Scientist: The target is an acyl carrier protein from Streptacidiphilus: MHTAPWDQKFERTVRAALPYLEPDEPLLPATSLTDCGLDSMGMIQLTEVLERTYGVSFPPGTMPTTAFSSAGTLWGAVQTARVTQQLDAADGSGGRRSAGSAGGAAARAGHLAQPWLP

The starting design is an 86-residue minibinder: SSLSEKEFEKLVELAQRAGEKIYEVEKDDDDIDEAKEAMDEVKEFLKNNPKVFDELLEDEDLWKMMKKIVRLYYKLLKKKKKKKSD

The two are predicted to dock like this:
Amino acid sequence: MHTAPWDQKFERTVRAALPYLEPDEPLLPATSLTDCGLDSMGMIQLTEVLERTYGVSFPPGTMPTTAFSSAGTLWGAVQTARVTQQLDAADGSGGRRSAGSAGGAAARAGHLAQPWLP
Amino acid sequence: SSLSEKEFEKLVELAQRAGEKIYEVEKDDDDIDEAKEAMDEVKEFLKNNPKVFDELLEDEDLWKMMKKIVRLYYKLLKKKKKKKSD
Repeated sequence: MHTAPWDQKFERTVRAALPYLEPDEPLLPATSLTDCGLDSMGMIQLTEVLERTYGVSFPPGTMPTTAFSSAGTLWGAVQTARVTQQLDAADGSGGRRSAGSAGGAAARAGHLAQPWLP
Repeated sequence: SSLSEKEFEKLVELAQRAGEKIYEVEKDDDDIDEAKEAMDEVKEFLKNNPKVFDELLEDEDLWKMMKKIVRLYYKLLKKKKKKKSD
């Protein structure tokens, strides 16, 4: 019986990033992720996986390190992103437009500096 | 701050090196140890410099780069583990 506020996809994703949480230990909203072994690489991985899993994005500045304090705060950040981005999609925009984005020098410099990226 | 700027540049250097090592392993199917070592350097740097991690979360280009490097790294680890298990 699953009584957590989140679904099984979130549970599996978070547990995979927590080496010190035993399989028989419950993941609770108050469970401290860093006490369970979450580090900076785990935080980056969690963000990337959650974006793909829930079809959301976390723009710069919307995922502060405090969002990773507990499973509850992390789920809250996911739910906020889902609600916000569902409202944006309902406005009839099929995709995001980069207003004021110059495809100029900054983009070229960034791309040329990282040839190993596909 | 100039200290923060230098630390930020160091992170970029370490991340690019890690990405290069990951790419070499994926292309040549080589031993993953150099990629693991490069990623451990990134991990240790971020652990020792929490302000830099905060700034990473706010920089659009670096944030996207780090997410991609981390995704490729864990995908590589999973692929190598499967081959070894078979």

Where do they meet?

Colleague: Mainly along the target helix running from S40 to R52, the nearby stretch from P60 to T65, and W116 near the target's C-terminus. Binder helix 2 lies by target D39, S40 and M41, helix 3 reaches target T65, and helix 4 follows the target helix. Helices 1 and 4 both touch target W116. All structures and binding effects here are model predictions, so experiments might show something different.

Scientist: Does E60Y+R71Q+Y74R in the binder help or hurt?

Colleague: It is predicted to hurt badly. In helix 4, E60 lay against target P60, R71 formed a salt bridge with target E48, and Y74 rested on target Q45. Glutamine cannot keep that charge pairing, which may matter, but the mutant has no reliable pose to show what happens. The starting design remains the current lead.

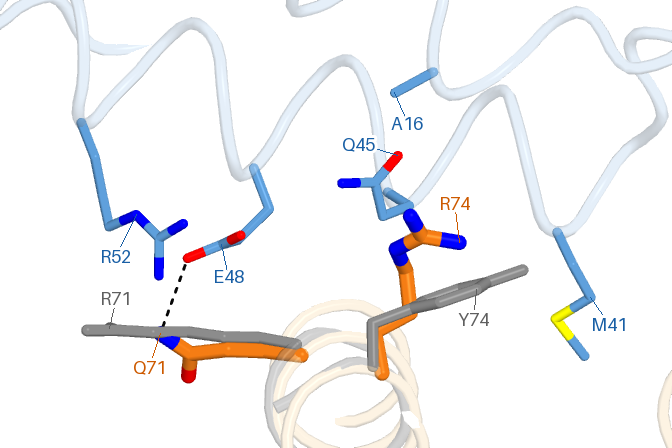
Y74R and R71Q near target Q45, E48 and R52, with old side chains gray, new ones orange and target residues blue. Here and below, any dashes link polar atoms that lie close in one sampled model; the text follows the consensus of the predictions, so the two can differ.

Scientist: After K47D+E58A+W63M, does the binder hold the target more or less avidly?

Colleague: Much more avidly, the model suggests. In helix 4, W63 lay on target I44 and T47, and the slimmer methionine keeps only T47. Binder D47 brushes target S40, where lysine had no steady contact, while position 58 still just grazes target P60 and G61. Shedding a bulky ring may let the helices settle better, though no mutation can be credited alone. This becomes the current lead.

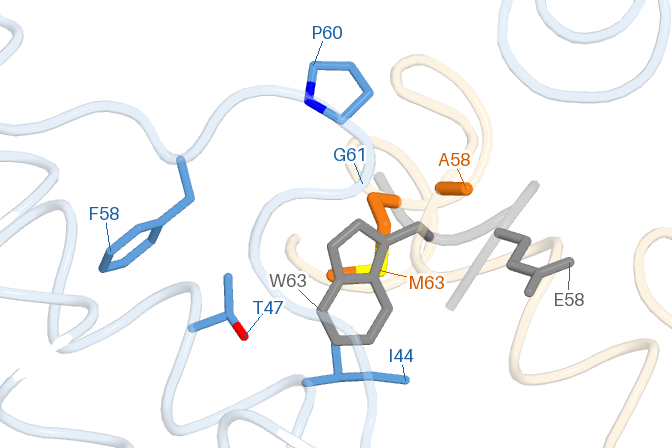
W63M and E58A beside target I44, T47, P60 and G61.

Scientist: True or false: M39Y+D40N+K43R would cost the binder some binding.

Colleague: False; predicted binding is retained. In helix 2, Y39 leans on target M41, which methionine only grazed, and R43 adds a salt bridge to target D39. Binder position 40 has no steady contact either way. The added contacts bring no clear gain, so the lead stays.

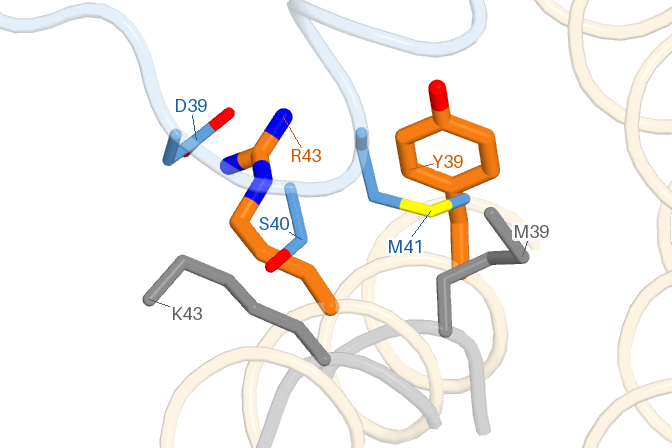
K43R and M39Y beside target D39, S40 and M41.

Scientist: Good or bad for binding: Q16Y+A58H+V70Y?

Colleague: Very bad, by prediction. Y16 in helix 1 keeps target W116 and hydrogen-bonds to the target backbone at A113, and H58 settles against target G61. In helix 4, V70 sat on target I44 and Q45, whereas tyrosine shifts to M41 and I44. The ring may be too bulky there, but the contacts alone don't explain the drop. The mutant is set aside.

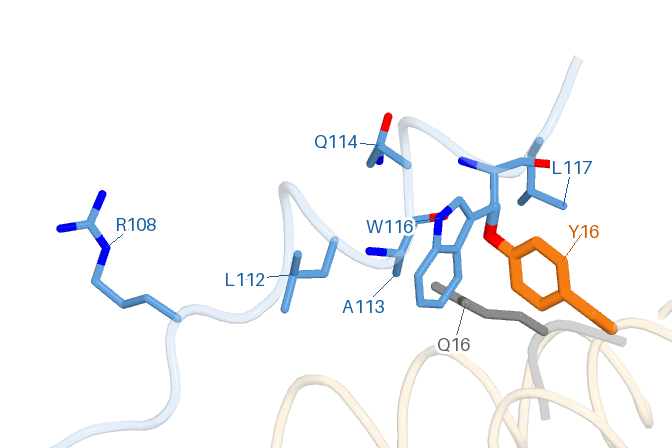
Q16Y near target A113, Q114 and W116.

Scientist: In the computational model, does E20G+K67R+I69M tighten or loosen the complex?

Colleague: It loosens it. G20 loses most of the contact with target W116, and glycine may also destabilize helix 1. R67 keeps the salt bridge to target E51 but no longer lies against E48, while M69 still meets target W116. The lead is unchanged.

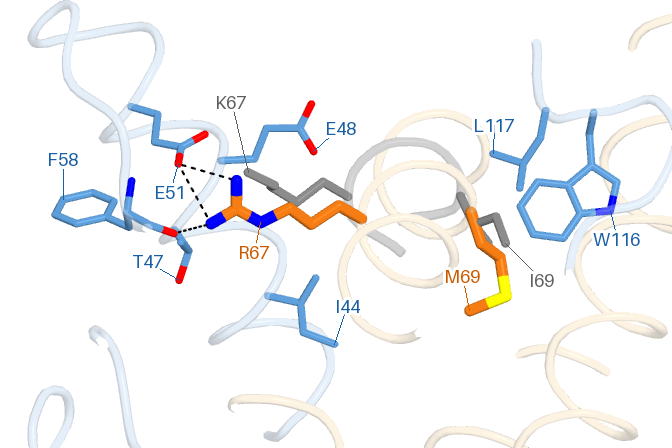
K67R and I69M with target E48, E51 and W116.

Scientist: Does Q16M+E20I+Y23L help or hurt?

Colleague: The prediction is that it hurts a great deal. All three original helix 1 residues touched target W116, and no replacement makes a steady contact. Binder I69 loses that tryptophan too. Hydrophobicity alone apparently cannot hold the indole ring; shape probably matters as well. None is kept.

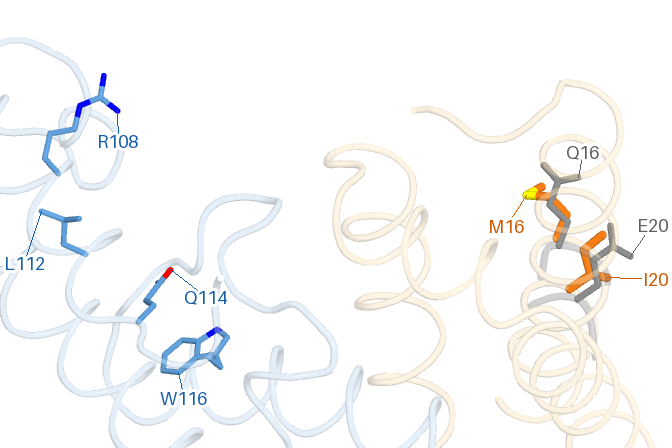
Q16M and E20I near target L112, Q114 and W116.

Scientist: With E9D+F53Q+L62T, is binding more or less avid?

Colleague: Less avid, in the model. F53 in helix 3 spanned target S40, M43, I44 and T65, but glutamine reaches only S40. Binder position 9 has no steady contact, and L62 merely grazed target A105, so losing the ring from a largely nonpolar patch is the likeliest cause. The lead stands.

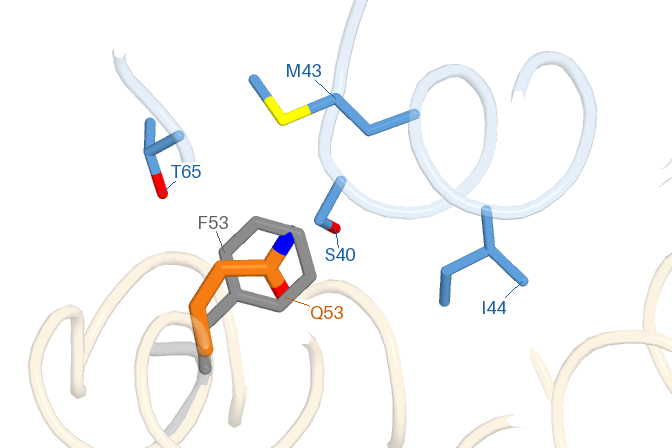
F53Q against target S40, M43, I44 and T65.

Scientist: True or false: E20Q+K43R+K68D would weaken binding.

Colleague: False; computed binding holds about level. R43 trades packing against target D39 and M41 for a salt bridge to D39. Q20 only skims target W116, and D68 loosens the contact with target L117. Even a charge reversal seems tolerated at binder position 68, but the lead stays.

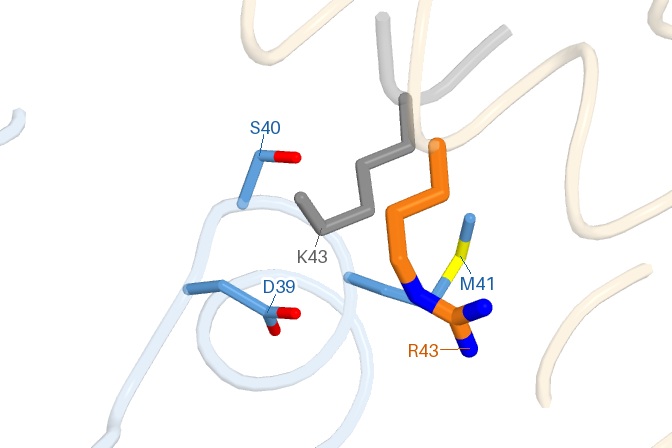
K43R beside target D39, S40 and M41.

Scientist: Is L46F+M66L+Y74K good or bad for binding?

Colleague: Neither, as predicted. F46 in helix 2 keeps target S40 and adds M41. In helix 4, L66 covers target I44 as methionine did, and K74 lies on target Q45 as tyrosine did, presumably through its long carbon chain. These are not carried forward.

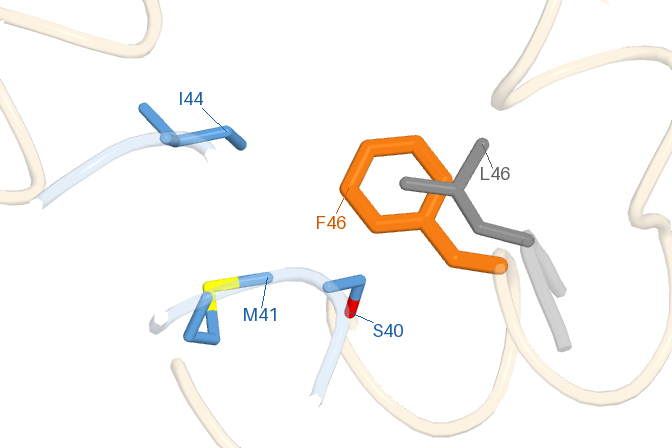
L46F beside target S40, M41 and I44.

Scientist: Does F8P+D61E+I69A tighten or loosen the modelled complex?

Colleague: It loosens it. P8 gives up phenylalanine's contact with target R108, and proline may disrupt helix 1. E61 leaves target A106 and only brushes L112. A69 still touches target W116, with less surface to offer, and binder Q16 loses it. The lead is retained.

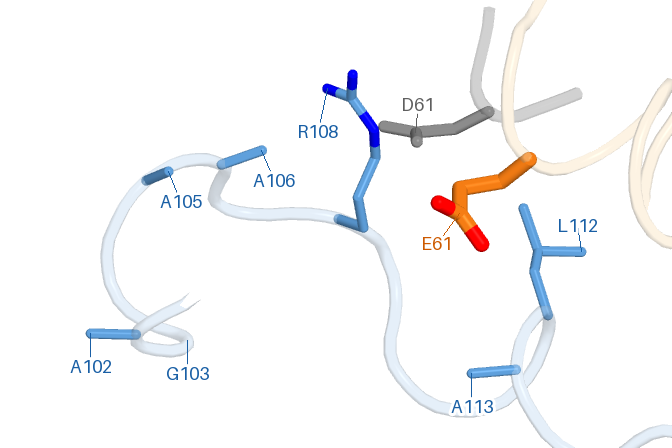
D61E near target A105, A106 and L112.

Scientist: Does E20L+V42A+L57M help or hurt?

Colleague: It is predicted to help. In helix 3, L57 lay on target P64 and T65; the longer, flexible methionine reaches target T47 and M63 and makes a backbone hydrogen bond with target G61. Binder D54 and D47 gain hydrogen bonds to target T65 and S40, respectively. L20 and A42 hardly touch the target, so M57 is the plausible, though unproven, driver. This is now the current lead.

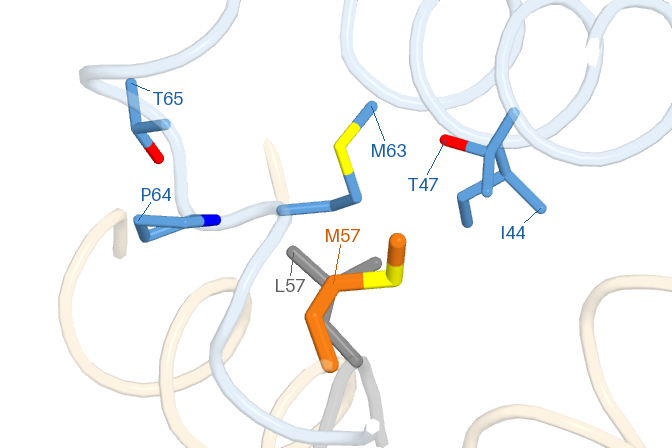
L57M among target T47, M63, P64 and T65.

Scientist: After Y23S+D54N+Y74L, does it bind more or less avidly?

Colleague: Far less avidly, the model says. D54 in helix 3 touched target P64 and hydrogen-bonded to both the side chain and backbone of T65; asparagine hardly reaches T65. S23 and L74 still meet target W116 and Q45, respectively, but binder Q16 loses W116. The missing carboxylate, a strong hydrogen-bond acceptor, is a likely contributor. The lead stays.

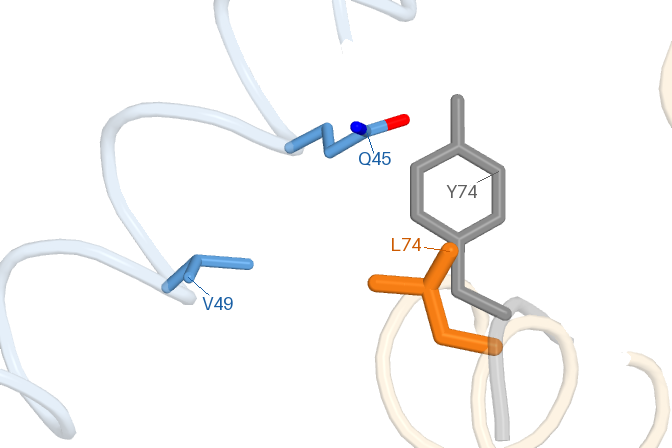
Y74L near target Q45 and V49, with the old binder overlaid on the new pose.

Scientist: True or false: D59E+E60M+K68L would cost some binding.

Colleague: False; binding is expected to be retained. Binder E59, in the loop before helix 4, grazes target P60 as aspartate did, and M60 rests on that proline as glutamate did. L68 gains target W116 and L117, where lysine now has no steady contact, yet brings no evident benefit. None is adopted.

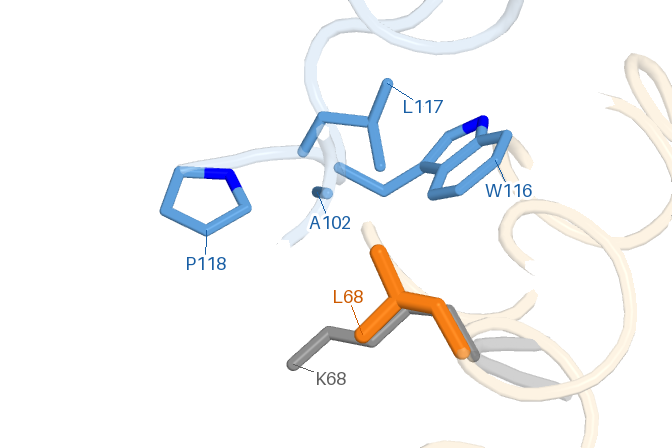
K68L near target W116, L117 and P118.

Scientist: Good or bad for binding: F53N+M66S+I69F?

Colleague: Very bad, according to the model, which finds no dependable pose. F53 and M66 both covered target I44, and I69 met target W116. Putting small polar residues in place of two hydrophobic ones probably undermines the interface core, though the new ring at 69 could also interfere. The lead holds.

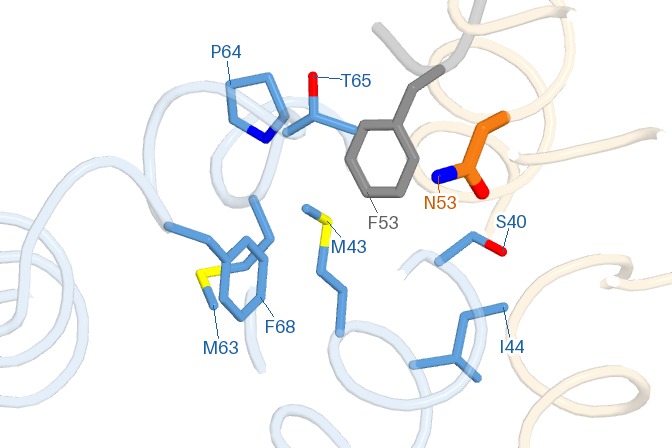
F53N near target S40, M43, I44 and T65.

Scientist: In the model, does K43T+F53I+M65Y tighten or loosen the complex?

Colleague: It loosens it. T43 still touches target D39 and M41, though without a positive charge, and Y65 keeps target W116. I53 retains only target T65, losing S40, M43 and I44. A branched hydrophobic side chain apparently lacks the ring's reach. The mutant is dropped.

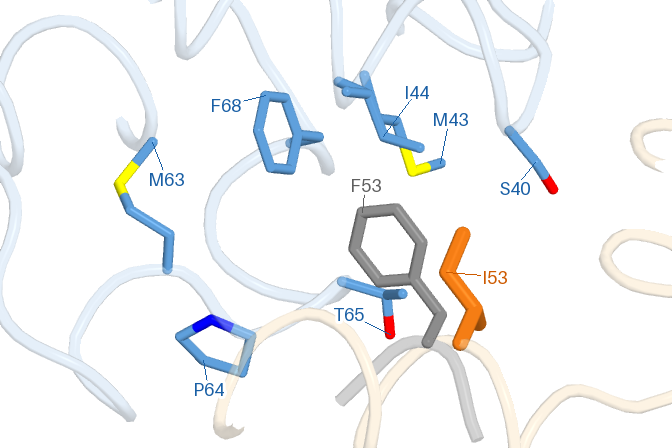
F53I near target S40, M43, I44 and T65.

Scientist: Does A15L+D54Q+M65R help or hurt?

Colleague: It hurts severely, by prediction. L15 gains a fuller contact with target W116, although binder Y23 shifts off it. R65 keeps target W116 and adds L112 and a hydrogen bond to the Q114 backbone. But Q54 loses target P64 and T65 entirely. As with asparagine, an amide seems a poor substitute for aspartate. The lead is unchanged.

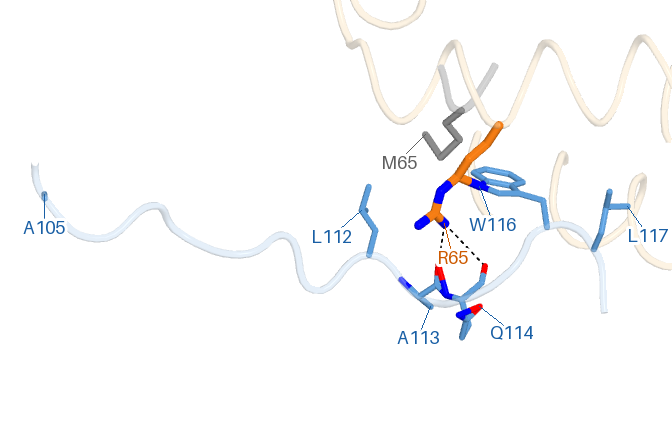
M65R beside target L112, Q114 and W116.

Scientist: With M57L+R71N+Y74L, is the target bound more or less avidly?

Colleague: Much less avidly, in the prediction. L57 returns to target P64 and T65, giving up T47, M63 and the G61 hydrogen bond. N71 touches target E48 without arginine's salt bridge, while L74 stays on target Q45. The first two look costly, but leucine at 74 has now appeared in two poor mutants and may contribute. The lead stays.

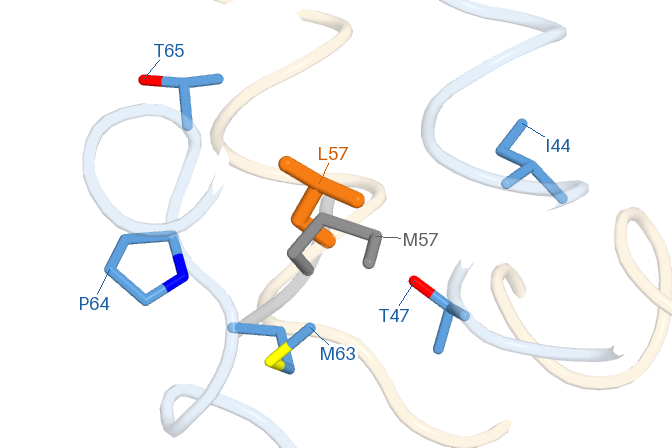
M57L among target T47, M63, P64 and T65.

Scientist: True or false: E60M+D61Q+K68M would reduce binding.

Colleague: False; modelled binding is about the same. In helix 4, M60 again rests on target P60. Q61 reaches target A109, where aspartate only brushed A105, and M68 picks up target L117. These seem to be peripheral contacts that add little, and they are not kept.

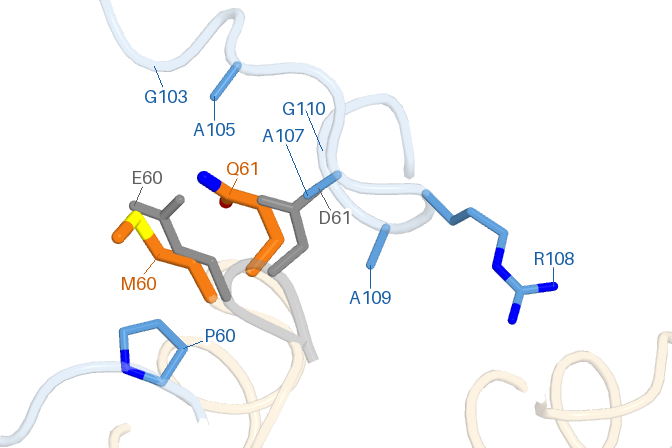
D61Q and E60M near target P60, A105 and A109.

Scientist: Is K43Y+E60P+D61E good or bad for binding?

Colleague: Bad, the model predicts. Y43 keeps target M41 but loses D39, and binder D47 loses a hydrogen bond to target S40. The binder's new proline still meets target P60, and E61 reaches target A109. Removing the positive charge beside target D39 may be the cost, though the other mutations could share in it. The lead remains.

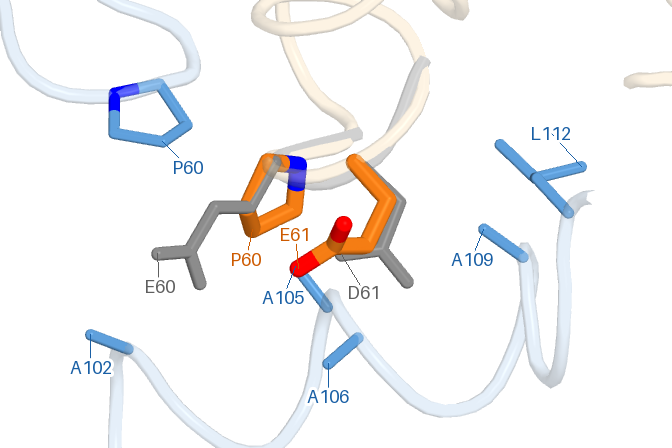
D61E and E60P near target P60, A105 and A109, with the old binder overlaid on the new pose.

Scientist: Which design is best overall?

Colleague: The one carrying E20L+V42A+K47D+L57M+E58A+W63M, with a confidently modelled interface and far better predicted binding than the start: SSLSEKEFEKLVELAQRAGLKIYEVEKDDDDIDEAKEAMDEAKEFLDNNPKVFDELMADEDLMKMMKKIVRLYYKLLKKKKKKKSD

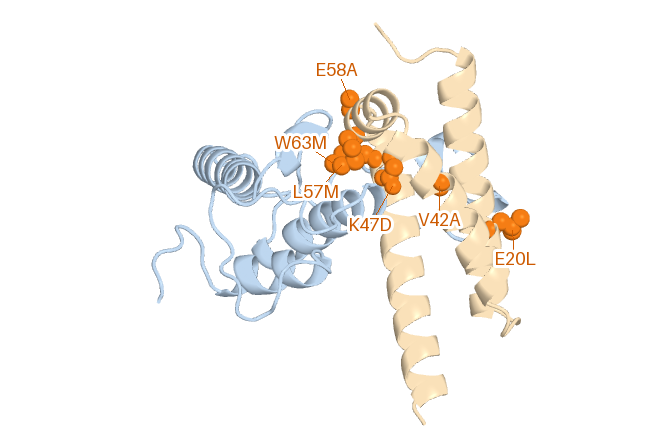
The final complex, with the target pale blue, the binder pale orange and side chains that differ from the start as orange spheres.

Scientist: So what does this target want from a binder?

Colleague: Mutations came in groups, so each preference is an inference. The predictions favor a hydrophobic center: binder F53 across target S40, M43, I44 and T65, M57 reaching target T47 and M63, methionine or leucine at 66 and compact V70 over target I44, and methionine rather than tryptophan at 63.

Around it, they favor binder aspartates at 54 and 47, hydrogen-bonding to target T65 and S40. They also favor positive charges facing the target's acids: lysine or arginine at 43 by D39, K67 by E51 and R71 by E48. Binder Q16, Y23, M65 and I69 are best kept around target W116.

Binder position 68 tolerates varied side chains, 60 accepts methionine and 74 accepts lysine, but extra peripheral contacts bring little predicted gain. The predictions argue against amides at 54 or 71, losing the ring at 53, bulk at 70, glycine or proline within helix 1, and wholesale replacement of the residues that hold target W116.